The target is an NAD(P)H-dependent oxidoreductase from Cyanophyceae.

Target sequence: MVHILQIDTSPRLEHSHSRMLAREFVEKWSNYHPETQIIHRDLGLNPVPYIDATWVKAKFTPPDQYTPELAETIALSDELIDEFLAAERYVISTSMYNFSIPAVLKSYIDRIVRPRRTFAVDIKGFKGFLAEAKMRIQELATDW

Starting binder: MKAIKVKSIDEAIKEFELAMEIGKSLIPNAKAYPVEKDGKIHFILELYDKERGPAGYIEVIYNPKKKTLKTPVIKFSFH

The predicted pose of the binder on its target:
């Protein structure tokens, strides 16, 4: 069973070339591997809320002290972590015009960094790959 | 990110070849090459759109000591 997490970040739903390429890539991959499971996380359409006081409190509150509000925000983080950790492959579509990681992607990363749920190595690896890919694309644009 | 256990480098190459064939079918102007880094082999595919410039970056990483591969991020970068 192959699990792909497809993460879209563009705020444009139509006329986004990065979204179209990611969709076509995943579709073609699935044709070769019909058993592929696609998890789609559209951060452009449904962004993760900014870090707020509720999140900070929930992140550092023992679970046996959760109010319903804290439990709800933790449930969102758990959902994001579960799909991130289940994936074997990641397809990310971004707008890299300014060569920056989109804010919606940063908010996503902030919500999956959790004590006792994600290891620092997993998060550093993911962030490191994003930084390396950004650097490689910047080098290609300069040589262009 | 989950490392995928494989039998040999041949399985990492098969993974990269599929990604490359799909990537080139979408953006024909492509450059593929291996890089050895920190004891691992990185198979890299760079995709260039003639009108929009750099369009994507695909990487498959093979760890020969552990016989694992990682396809951490397949990235498409356009406006």
């Amino acid at each position: 069973m192959v699990h792909i997490l497809q993460i879209d970040t563009s705020p444009r739903l139509e006329h986004s070339h990065s979204r179209m390429l990611a969709r076509e890539f995943v579709e073609k991959w699935s044709n070769y591997h019909p058993e592929t499971q696609i998890i789609h996380r559209d951060l452009g359409l449904n962004p993760v809320p900014y870090i707020d006081a509720t999140w900070v409190k929930a992140k550092f509150t023992p679970p046996d002290q959760y109010t319903p509000e804290l439990a709800e925000t933790i449930a969102l983080s758990d959902e994001l972590i579960d799909e991130f950790l289940a994936a074997e492959r990641y397809v990310i579509s971004t707008s890299m015009y300014n060569f920056s990681i989109p804010a919606v992607l940063k908010s996503y990363i902030d919500r999956i960094v959790r004590p006792r749920r994600t290891f620092a190595v997993d998060i550093k690896g993911f962030k490191g790959f994003l930084a390396e890919a950004k650097m490689r694309i910047q080098e290609l644009a300069t040589d262009w | 990110m989950k490392a995928i256990k494989v039998k040999s480098i041949d399985e990492a190459i098969k993974e990269f070849e599929l990604a490359m064939e799909i990537g080139k079918s979408l953006i024909p102007n492509a450059k593929a090459y291996p890089v050895e880094k920190d004891g691992k082999i990185h198979f890299i595919l760079e995709l260039y759109d003639k009108e929009r410039g750099p369009a994507g970056y695909i990487e498959v990483i093979y760890n020969p000591k552990k016989k694992t591969l990682k396809t951490p991020v397949i990235k498409f970068s356009f406006h």

All structures and effects here are computational: a prediction, not an assay, decided each outcome.

The first mutant, p.Lys50Arg, changed a binder loop lysine that only grazed the target's Trp144. Recognition of the target was predicted to continue essentially unaltered. The arginine found no stable partner, so exchanging one positive side chain for another probably mattered little at this edge. The starting binder remained the working design.

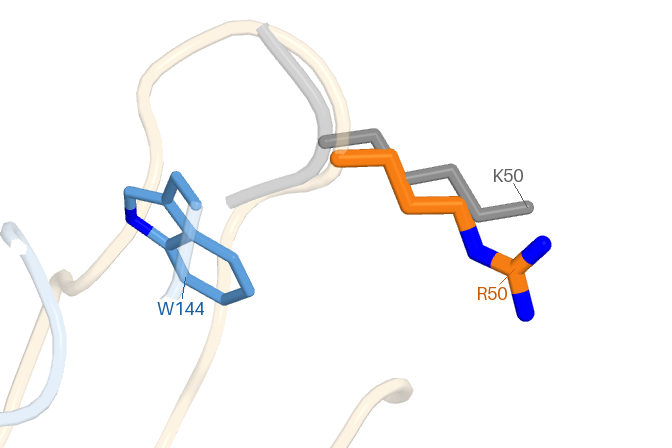
Position 50 in p.Lys50Arg near target Trp144, with the old side chain gray, the new one orange and target residues blue. These views use one predicted model apiece and draw its polar contacts as dashes; some don't hold up in repeat predictions, and the text doesn't count them.

In p.Ser77Tyr, the binder gave up a serine on its fourth strand that hydrogen-bonded to target Thr94. The mutant was expected to keep about the same affinity and was not retained. The tyrosine packed against target Thr94 and Ile137, perhaps making up for the lost bond.

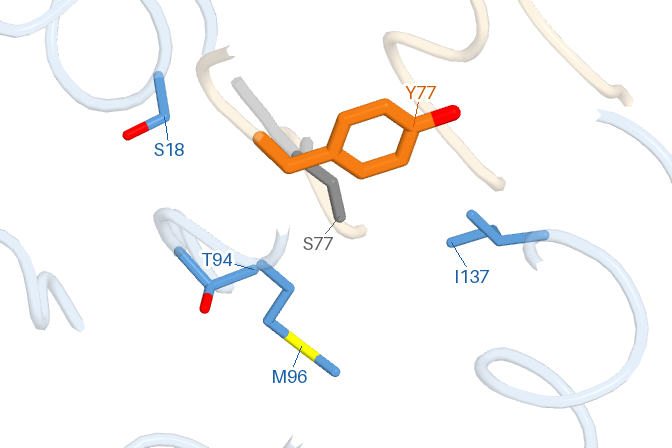
The p.Ser77Tyr site with target Ser18, Thr94, Met96 and Ile137.

The mutant p.Lys2Arg/p.Arg52Glu altered two loop residues: Lys2 lay loosely near target Leu85 to Glu88, while Arg52 packed and hydrogen-bonded against target His17. According to the prediction, the binder held the target no better or worse. Arg2 bonded to the backbone of target Leu85, but Glu52 left His17, so gain and loss may have cancelled. Neither was kept.

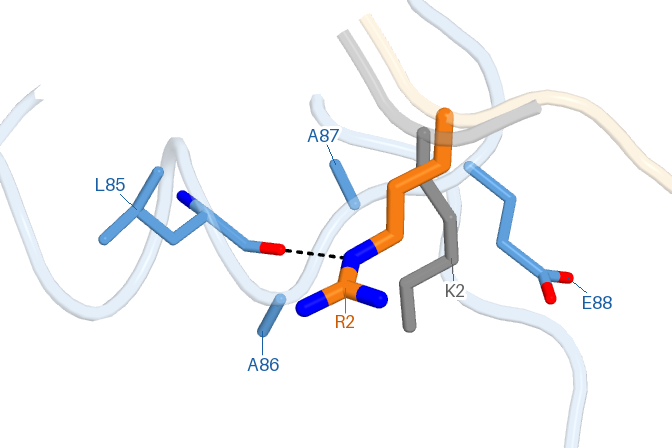
The p.Lys2Arg substitution beside target Leu85 to Glu88.

Next, p.Ile4Tyr/p.Gly23Lys replaced an isoleucine resting on target Glu88 and a helix glycine just within reach of target Phe25. Predicted recognition deteriorated sharply. The model could not place this binder with confidence, leaving no contacts to interpret. A lysine may not fit where glycine sat, but either substitution could have been responsible.

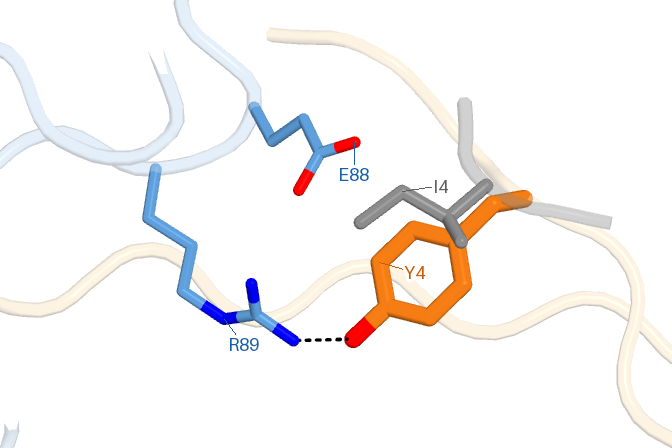
The p.Ile4Tyr substitution with target Glu88 and Arg89.

Both substitutions in p.Pro72Ala/p.Ser77Ile fell on the fourth strand, where Pro72 touched target Phe129 and Ser77 bonded to target Thr94. The mutant gained predicted affinity and became the working design. Ala72 stayed on Phe129, while Ile77 packed against target His17 and Ser18 and made backbone hydrogen bonds with Thr94 and Met96. Removing a proline and adding a beta-branched residue could each favor strand pairing, and the credit could not be divided.

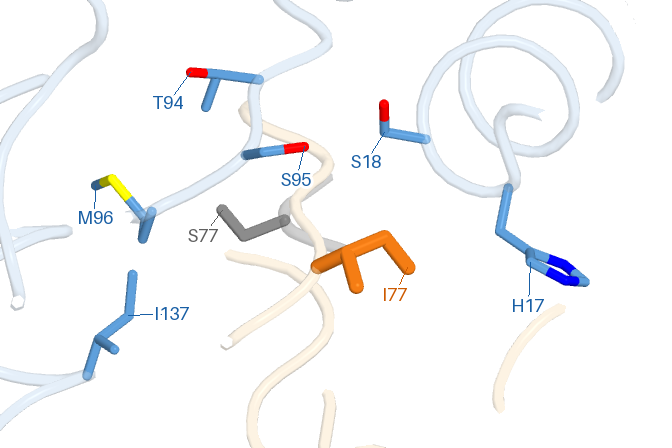
The p.Ser77Ile substitution among target His17, Ser18, Thr94 and Met96.

The mutant p.Glu15Val/p.Glu59Leu removed two acids. Glu15, on the binder's helix, lay against target Trp29 and formed a salt bridge with Arg89, and Glu59 touched target Phe129. The modelled binder was far worse at holding the target. Leu59 still met Phe129, but Val15 scarcely reached either former partner, and binder Glu46 lost its salt bridge to target Arg136. The missing charge pairs were a plausible cause.

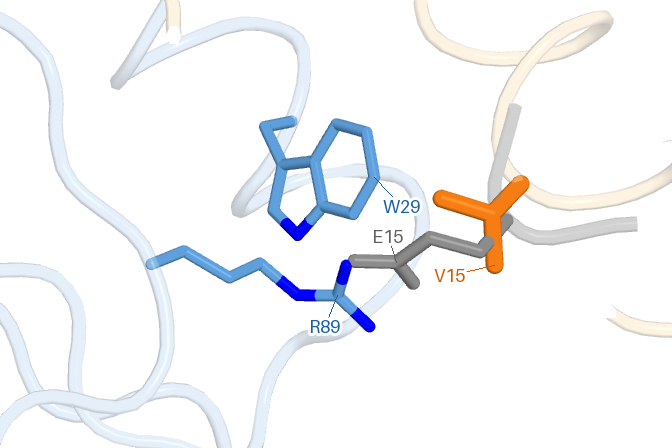
The p.Glu15Val substitution facing target Trp29 and Arg89.

In p.Tyr57Phe/p.His79Asp, the outgoing tyrosine had packed on target Glu132 and Ala133, and the terminal histidine on target Tyr97. Recognition was predicted to stay much as it was, and the mutant was set aside. Phe57 added contacts with target Phe129 and Arg136, and Asp79 hydrogen-bonded into the target's Ser10 to Ser18 region and to Ser95. Why these brought no benefit was unclear, though burying a carboxylate can cost as much as its bonds return.

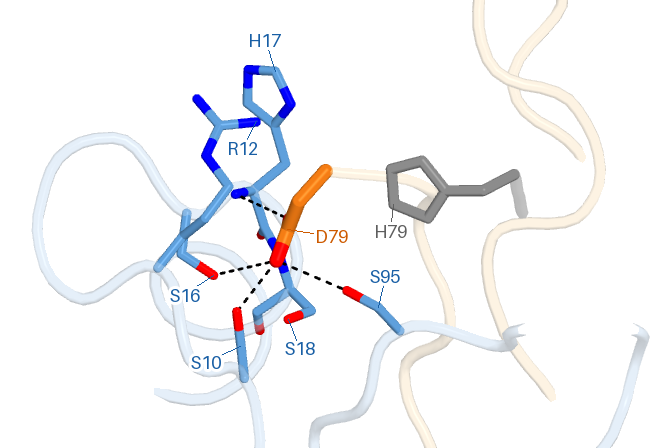
The p.His79Asp site with target Ser10, Arg12, Ser16 and Ser95, the old binder laid onto the new pose.

The substitution p.Ile74Val shortened a fourth-strand side chain that touched target Ile92 and Leu130. Computed affinity stayed level, so isoleucine remained. The valine settled against target Phe129 and Ala133 instead, suggesting that this greasy patch accepted either branched residue.

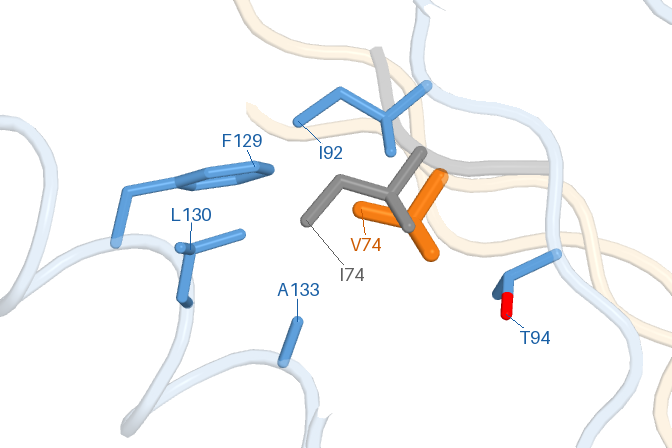
The p.Ile74Val substitution among target Ile92, Phe129, Leu130 and Ala133.

The mutant p.Ile77Ser/p.His79Asp restored the original serine and revisited the terminus. Ile77 had lain on target His17 and Ser18 and paired with Thr94 and Met96, while His79 touched target Tyr97. According to the prediction, the binder became better at holding the target, and this became the working design. Ser77 kept the packing and the Thr94 bond, and Asp79 made only glancing contact, which explained little. Binder Ile74 and Phe76 both gained contact with target Ala133, so the strand may have seated better.

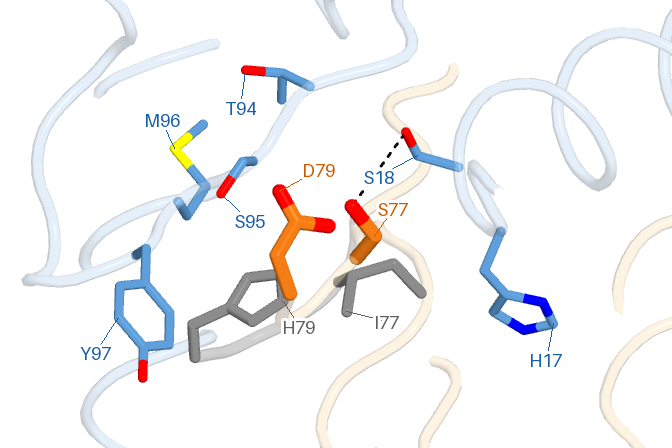
The p.Ile77Ser/p.His79Asp pair near target His17, Ser18, Thr94 and Tyr97.

With p.Lys31Leu/p.Phe78Asn, the binder changed a first-strand lysine lacking any stable target partner and a phenylalanine that brushed target Tyr97 and Ile137. Recognition was predicted to deteriorate. Neither new residue engaged the target firmly, and binder Ile22 and Phe76 slipped off target Tyr32 and Ala133, respectively. Any effect was probably indirect.

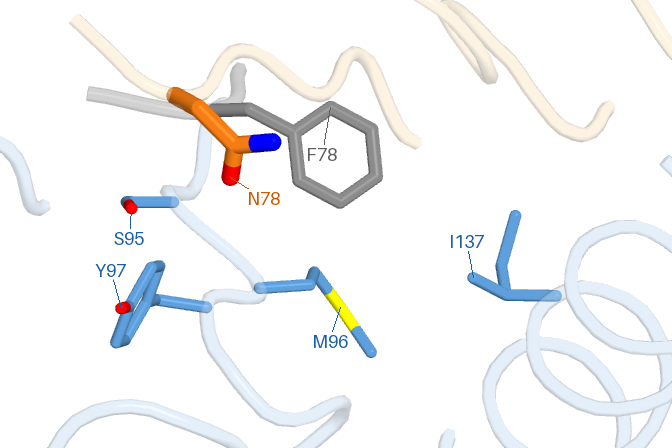
The p.Phe78Asn substitution near target Ser95, Met96, Tyr97 and Ile137.

The substitution p.Leu18Lys affected a helix leucine nestled against target Trp29, Tyr32 and His33. This mutant lost predicted affinity. The lysine still reached Trp29 and Tyr32 but not His33, and a flexible, charged side chain probably covered these rings less well than leucine.

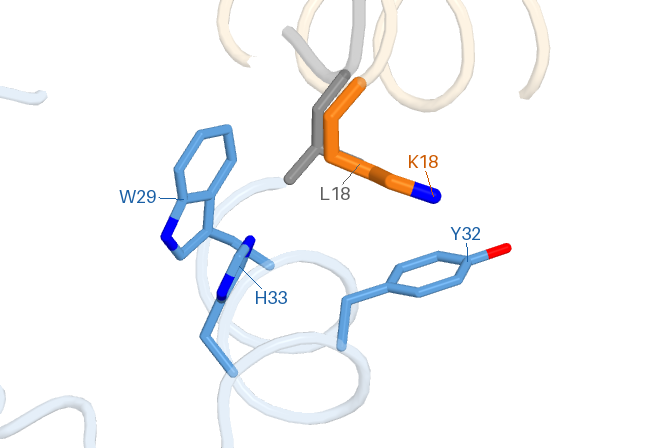
The p.Leu18Lys substitution against target Trp29, Tyr32 and His33.

Then came p.Lys75Phe. Lys75 packed against target Leu21, Ala22 and Phe25, with its backbone paired to Ile92 and Thr94. Binder Phe76 had held that place at the start, so the strand had evidently shifted by one residue. The prediction made the mutant far better at holding the target, and it became the working design. Phe75 kept the same partners, so the gain most likely came from filling a hydrophobic pocket with an aromatic ring instead of a charged side chain.

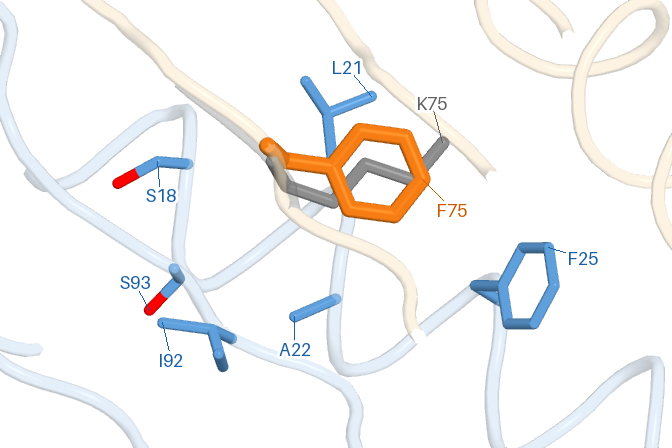
The p.Lys75Phe substitution among target Leu21, Ala22, Phe25 and Ile92.

The mutant p.Ile22Tyr/p.Phe75Leu changed that pocket residue together with a helix isoleucine lying on target Phe25, Lys28, Trp29 and Tyr32. Predicted recognition deteriorated severely. Leu75 retained the phenylalanine's contacts, Tyr22 missed target Tyr32, and binder Met1 left target Glu88 and Arg89. An underfilled pocket, an oversized residue at 22, or both could have accounted for it.

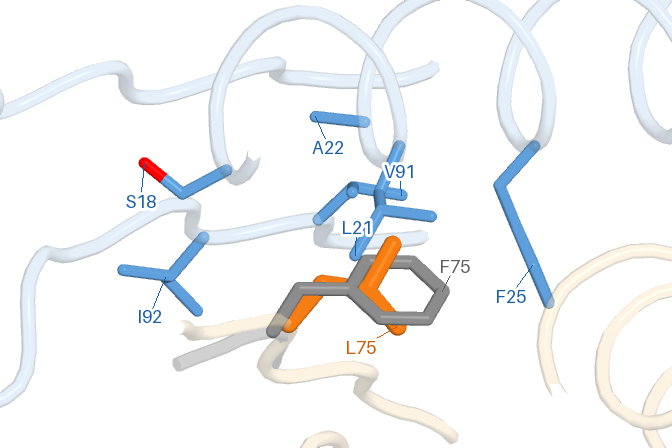
The p.Phe75Leu substitution with target Leu21, Ala22, Phe25 and Val91.

In p.Met1Val/p.Phe75Val, the phenylalanine was again taken from its pocket, along with a methionine that lay across target Glu88, Arg89 and Tyr90. The mutant was computed to lose affinity. Val1 moved toward target Phe84, and Val75 kept its backbone pairing but no longer reached target Phe25. That fitted a need for bulk at 75, although Val1 may have contributed.

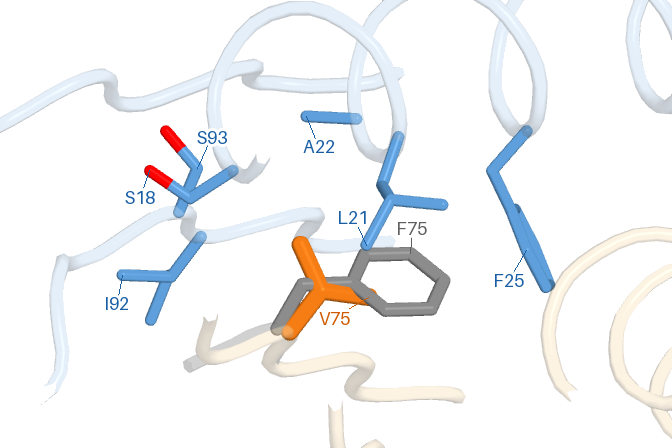
The p.Phe75Val substitution with target Leu21, Ala22, Phe25 and Ser93.

The mutant p.Glu46Asn/p.Ala72Leu replaced a second-strand glutamate, which touched target Leu140 and formed a salt bridge with Arg136, and the alanine on target Phe129. According to the prediction, the binder held the target less well. Asn46 kept only Leu140, and Leu72 found no additional partner. The broken salt bridge was a candidate cause, but it had also vanished without penalty in p.Ile74Val, so crowding at 72 remained possible.

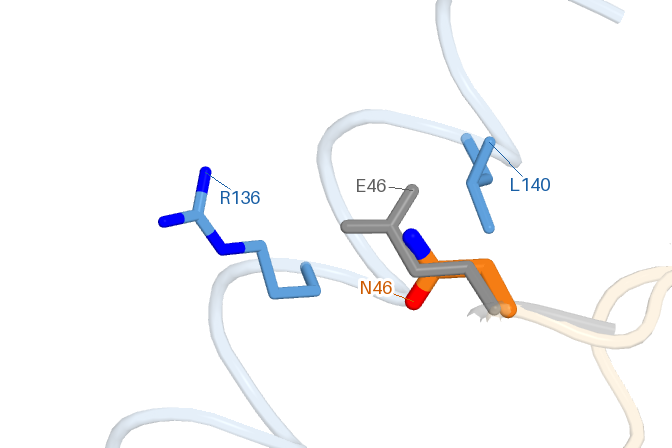
The p.Glu46Asn substitution beside target Arg136 and Leu140.

Both substitutions in p.Glu15Asn/p.Ile22Lys lay on the helix, where Glu15 engaged target Trp29 and Arg89, and Ile22 spanned target Phe25 to Tyr32. Recognition was predicted to fall steeply. Asn15 offered Arg89 only a neutral hydrogen bond, and Lys22 retreated to Phe25 and Lys28. Uncovering the target's aromatic rings while setting a lysine beside its Lys28 probably added to the cost of the lost salt bridge.

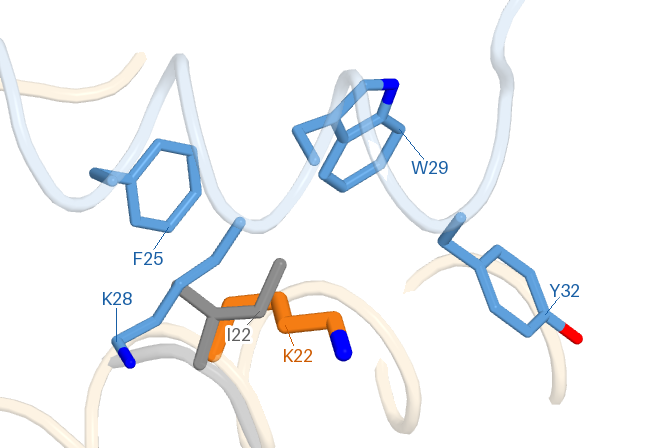
The p.Ile22Lys substitution facing target Phe25, Lys28, Trp29 and Tyr32.

The mutant p.Leu47Ala/p.Pro54Met changed a strand leucine at the fringe of target Ile137 and Trp144, and a proline packed on target His17 and Leu21. It kept roughly the predicted affinity of the working design and was not adopted. Met54 took over the proline's partners and Ala47 stayed marginal, suggesting some tolerance at both sites.

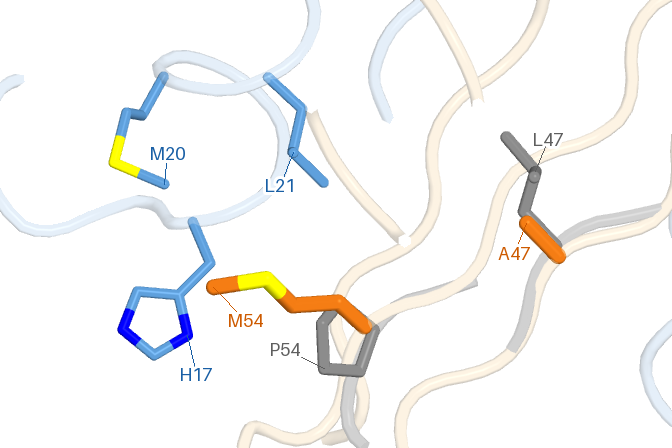
The p.Leu47Ala/p.Pro54Met pair with target His17, Met20 and Leu21.

In p.Glu21Ser/p.Val73Asn, the binder lost a helix glutamate hydrogen-bonded to target Tyr32, and a strand valine that packed on target Phe25 and Val91 while pairing with Tyr90 and Ile92. The modelled binder was worse at holding the target. Ser21 had no lasting contact, whereas Asn73 kept the valine's partners and added a bond to the Tyr90 backbone. Placing a polar amide among hydrophobic residues was the likelier problem, since the Tyr32 bond had been lost harmlessly in p.Leu47Ala/p.Pro54Met.

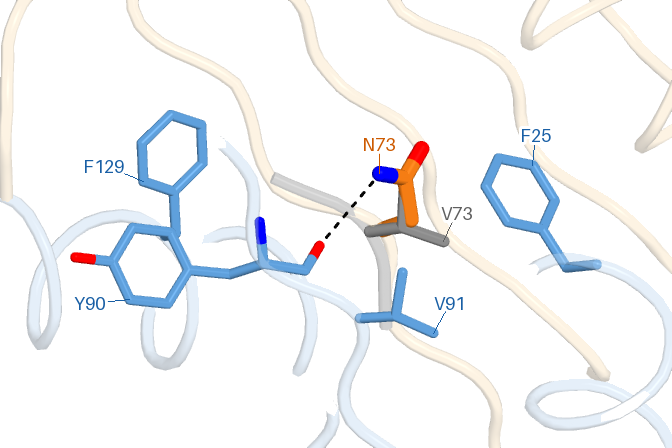
The p.Val73Asn substitution among target Phe25, Tyr90, Val91 and Phe129.

The mutant p.Glu15Gln/p.Ile22Pro returned to the glutamate paired with target Arg89 and the isoleucine over target Phe25, Lys28, Trp29 and Tyr32. Predicted recognition deteriorated greatly. Gln15 reduced the salt bridge to a hydrogen bond, and Pro22 only skimmed Phe25 and Lys28. Proline probably distorted the helix as well, though its share of the loss was not isolated.

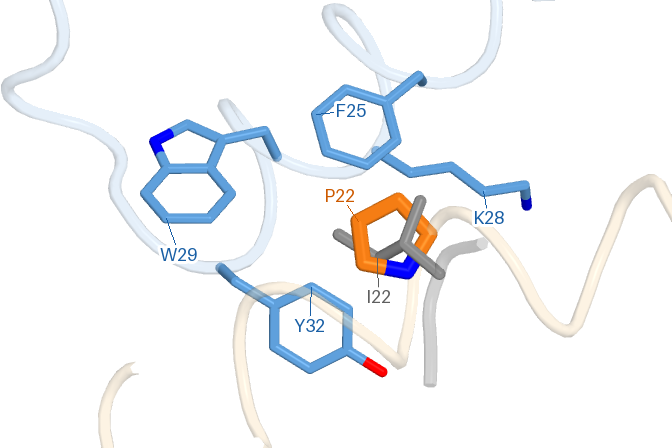
The p.Ile22Pro substitution with target Phe25, Lys28, Trp29 and Tyr32.

The best design overall was p.Pro72Ala/p.Lys75Phe/p.His79Asp, predicted with a confident interface to bind far better than the starting binder.

Final binder: MKAIKVKSIDEAIKEFELAMEIGKSLIPNAKAYPVEKDGKIHFILELYDKERGPAGYIEVIYNPKKKTLKTAVIFFSFD

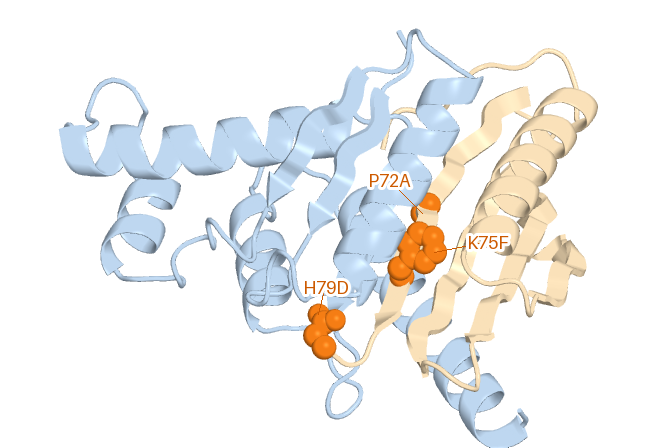
The final complex, with the target pale blue, the binder pale orange and side chains differing from the start shown as orange spheres.

For this target, the predictions favored a binder strand, residues 71 to 77, paired through its backbone with target Tyr90 to Met96. The clearest preference was for a large aromatic at binder position 75, against target Leu21, Ala22 and Phe25. Around it, the best model had hydrophobic Val73 on target Phe25 and Val91, isoleucine at 74 (valine served equally), and Phe76 on target Ala133 and Ile137. Small Ala72 and Ser77 flanked them, and terminal Asp79 met target Arg12 and Ser95, though these were favored only in combination with other substitutions.

On the binder's helix, the predictions favored aliphatic Leu18 and Ile22 over the target's Phe25, Trp29 and Tyr32, with Glu15 opposite target Arg89 and, less certainly, second-strand Glu46 opposite target Arg136. They disfavored lysine at 18 or 75. They also disfavored mutants that neutralized Glu15, put tyrosine, lysine or proline at 22, made 73 polar or shrank Phe75, although each of those carried a second substitution. Extra contacts at the margins did not by themselves improve predicted binding.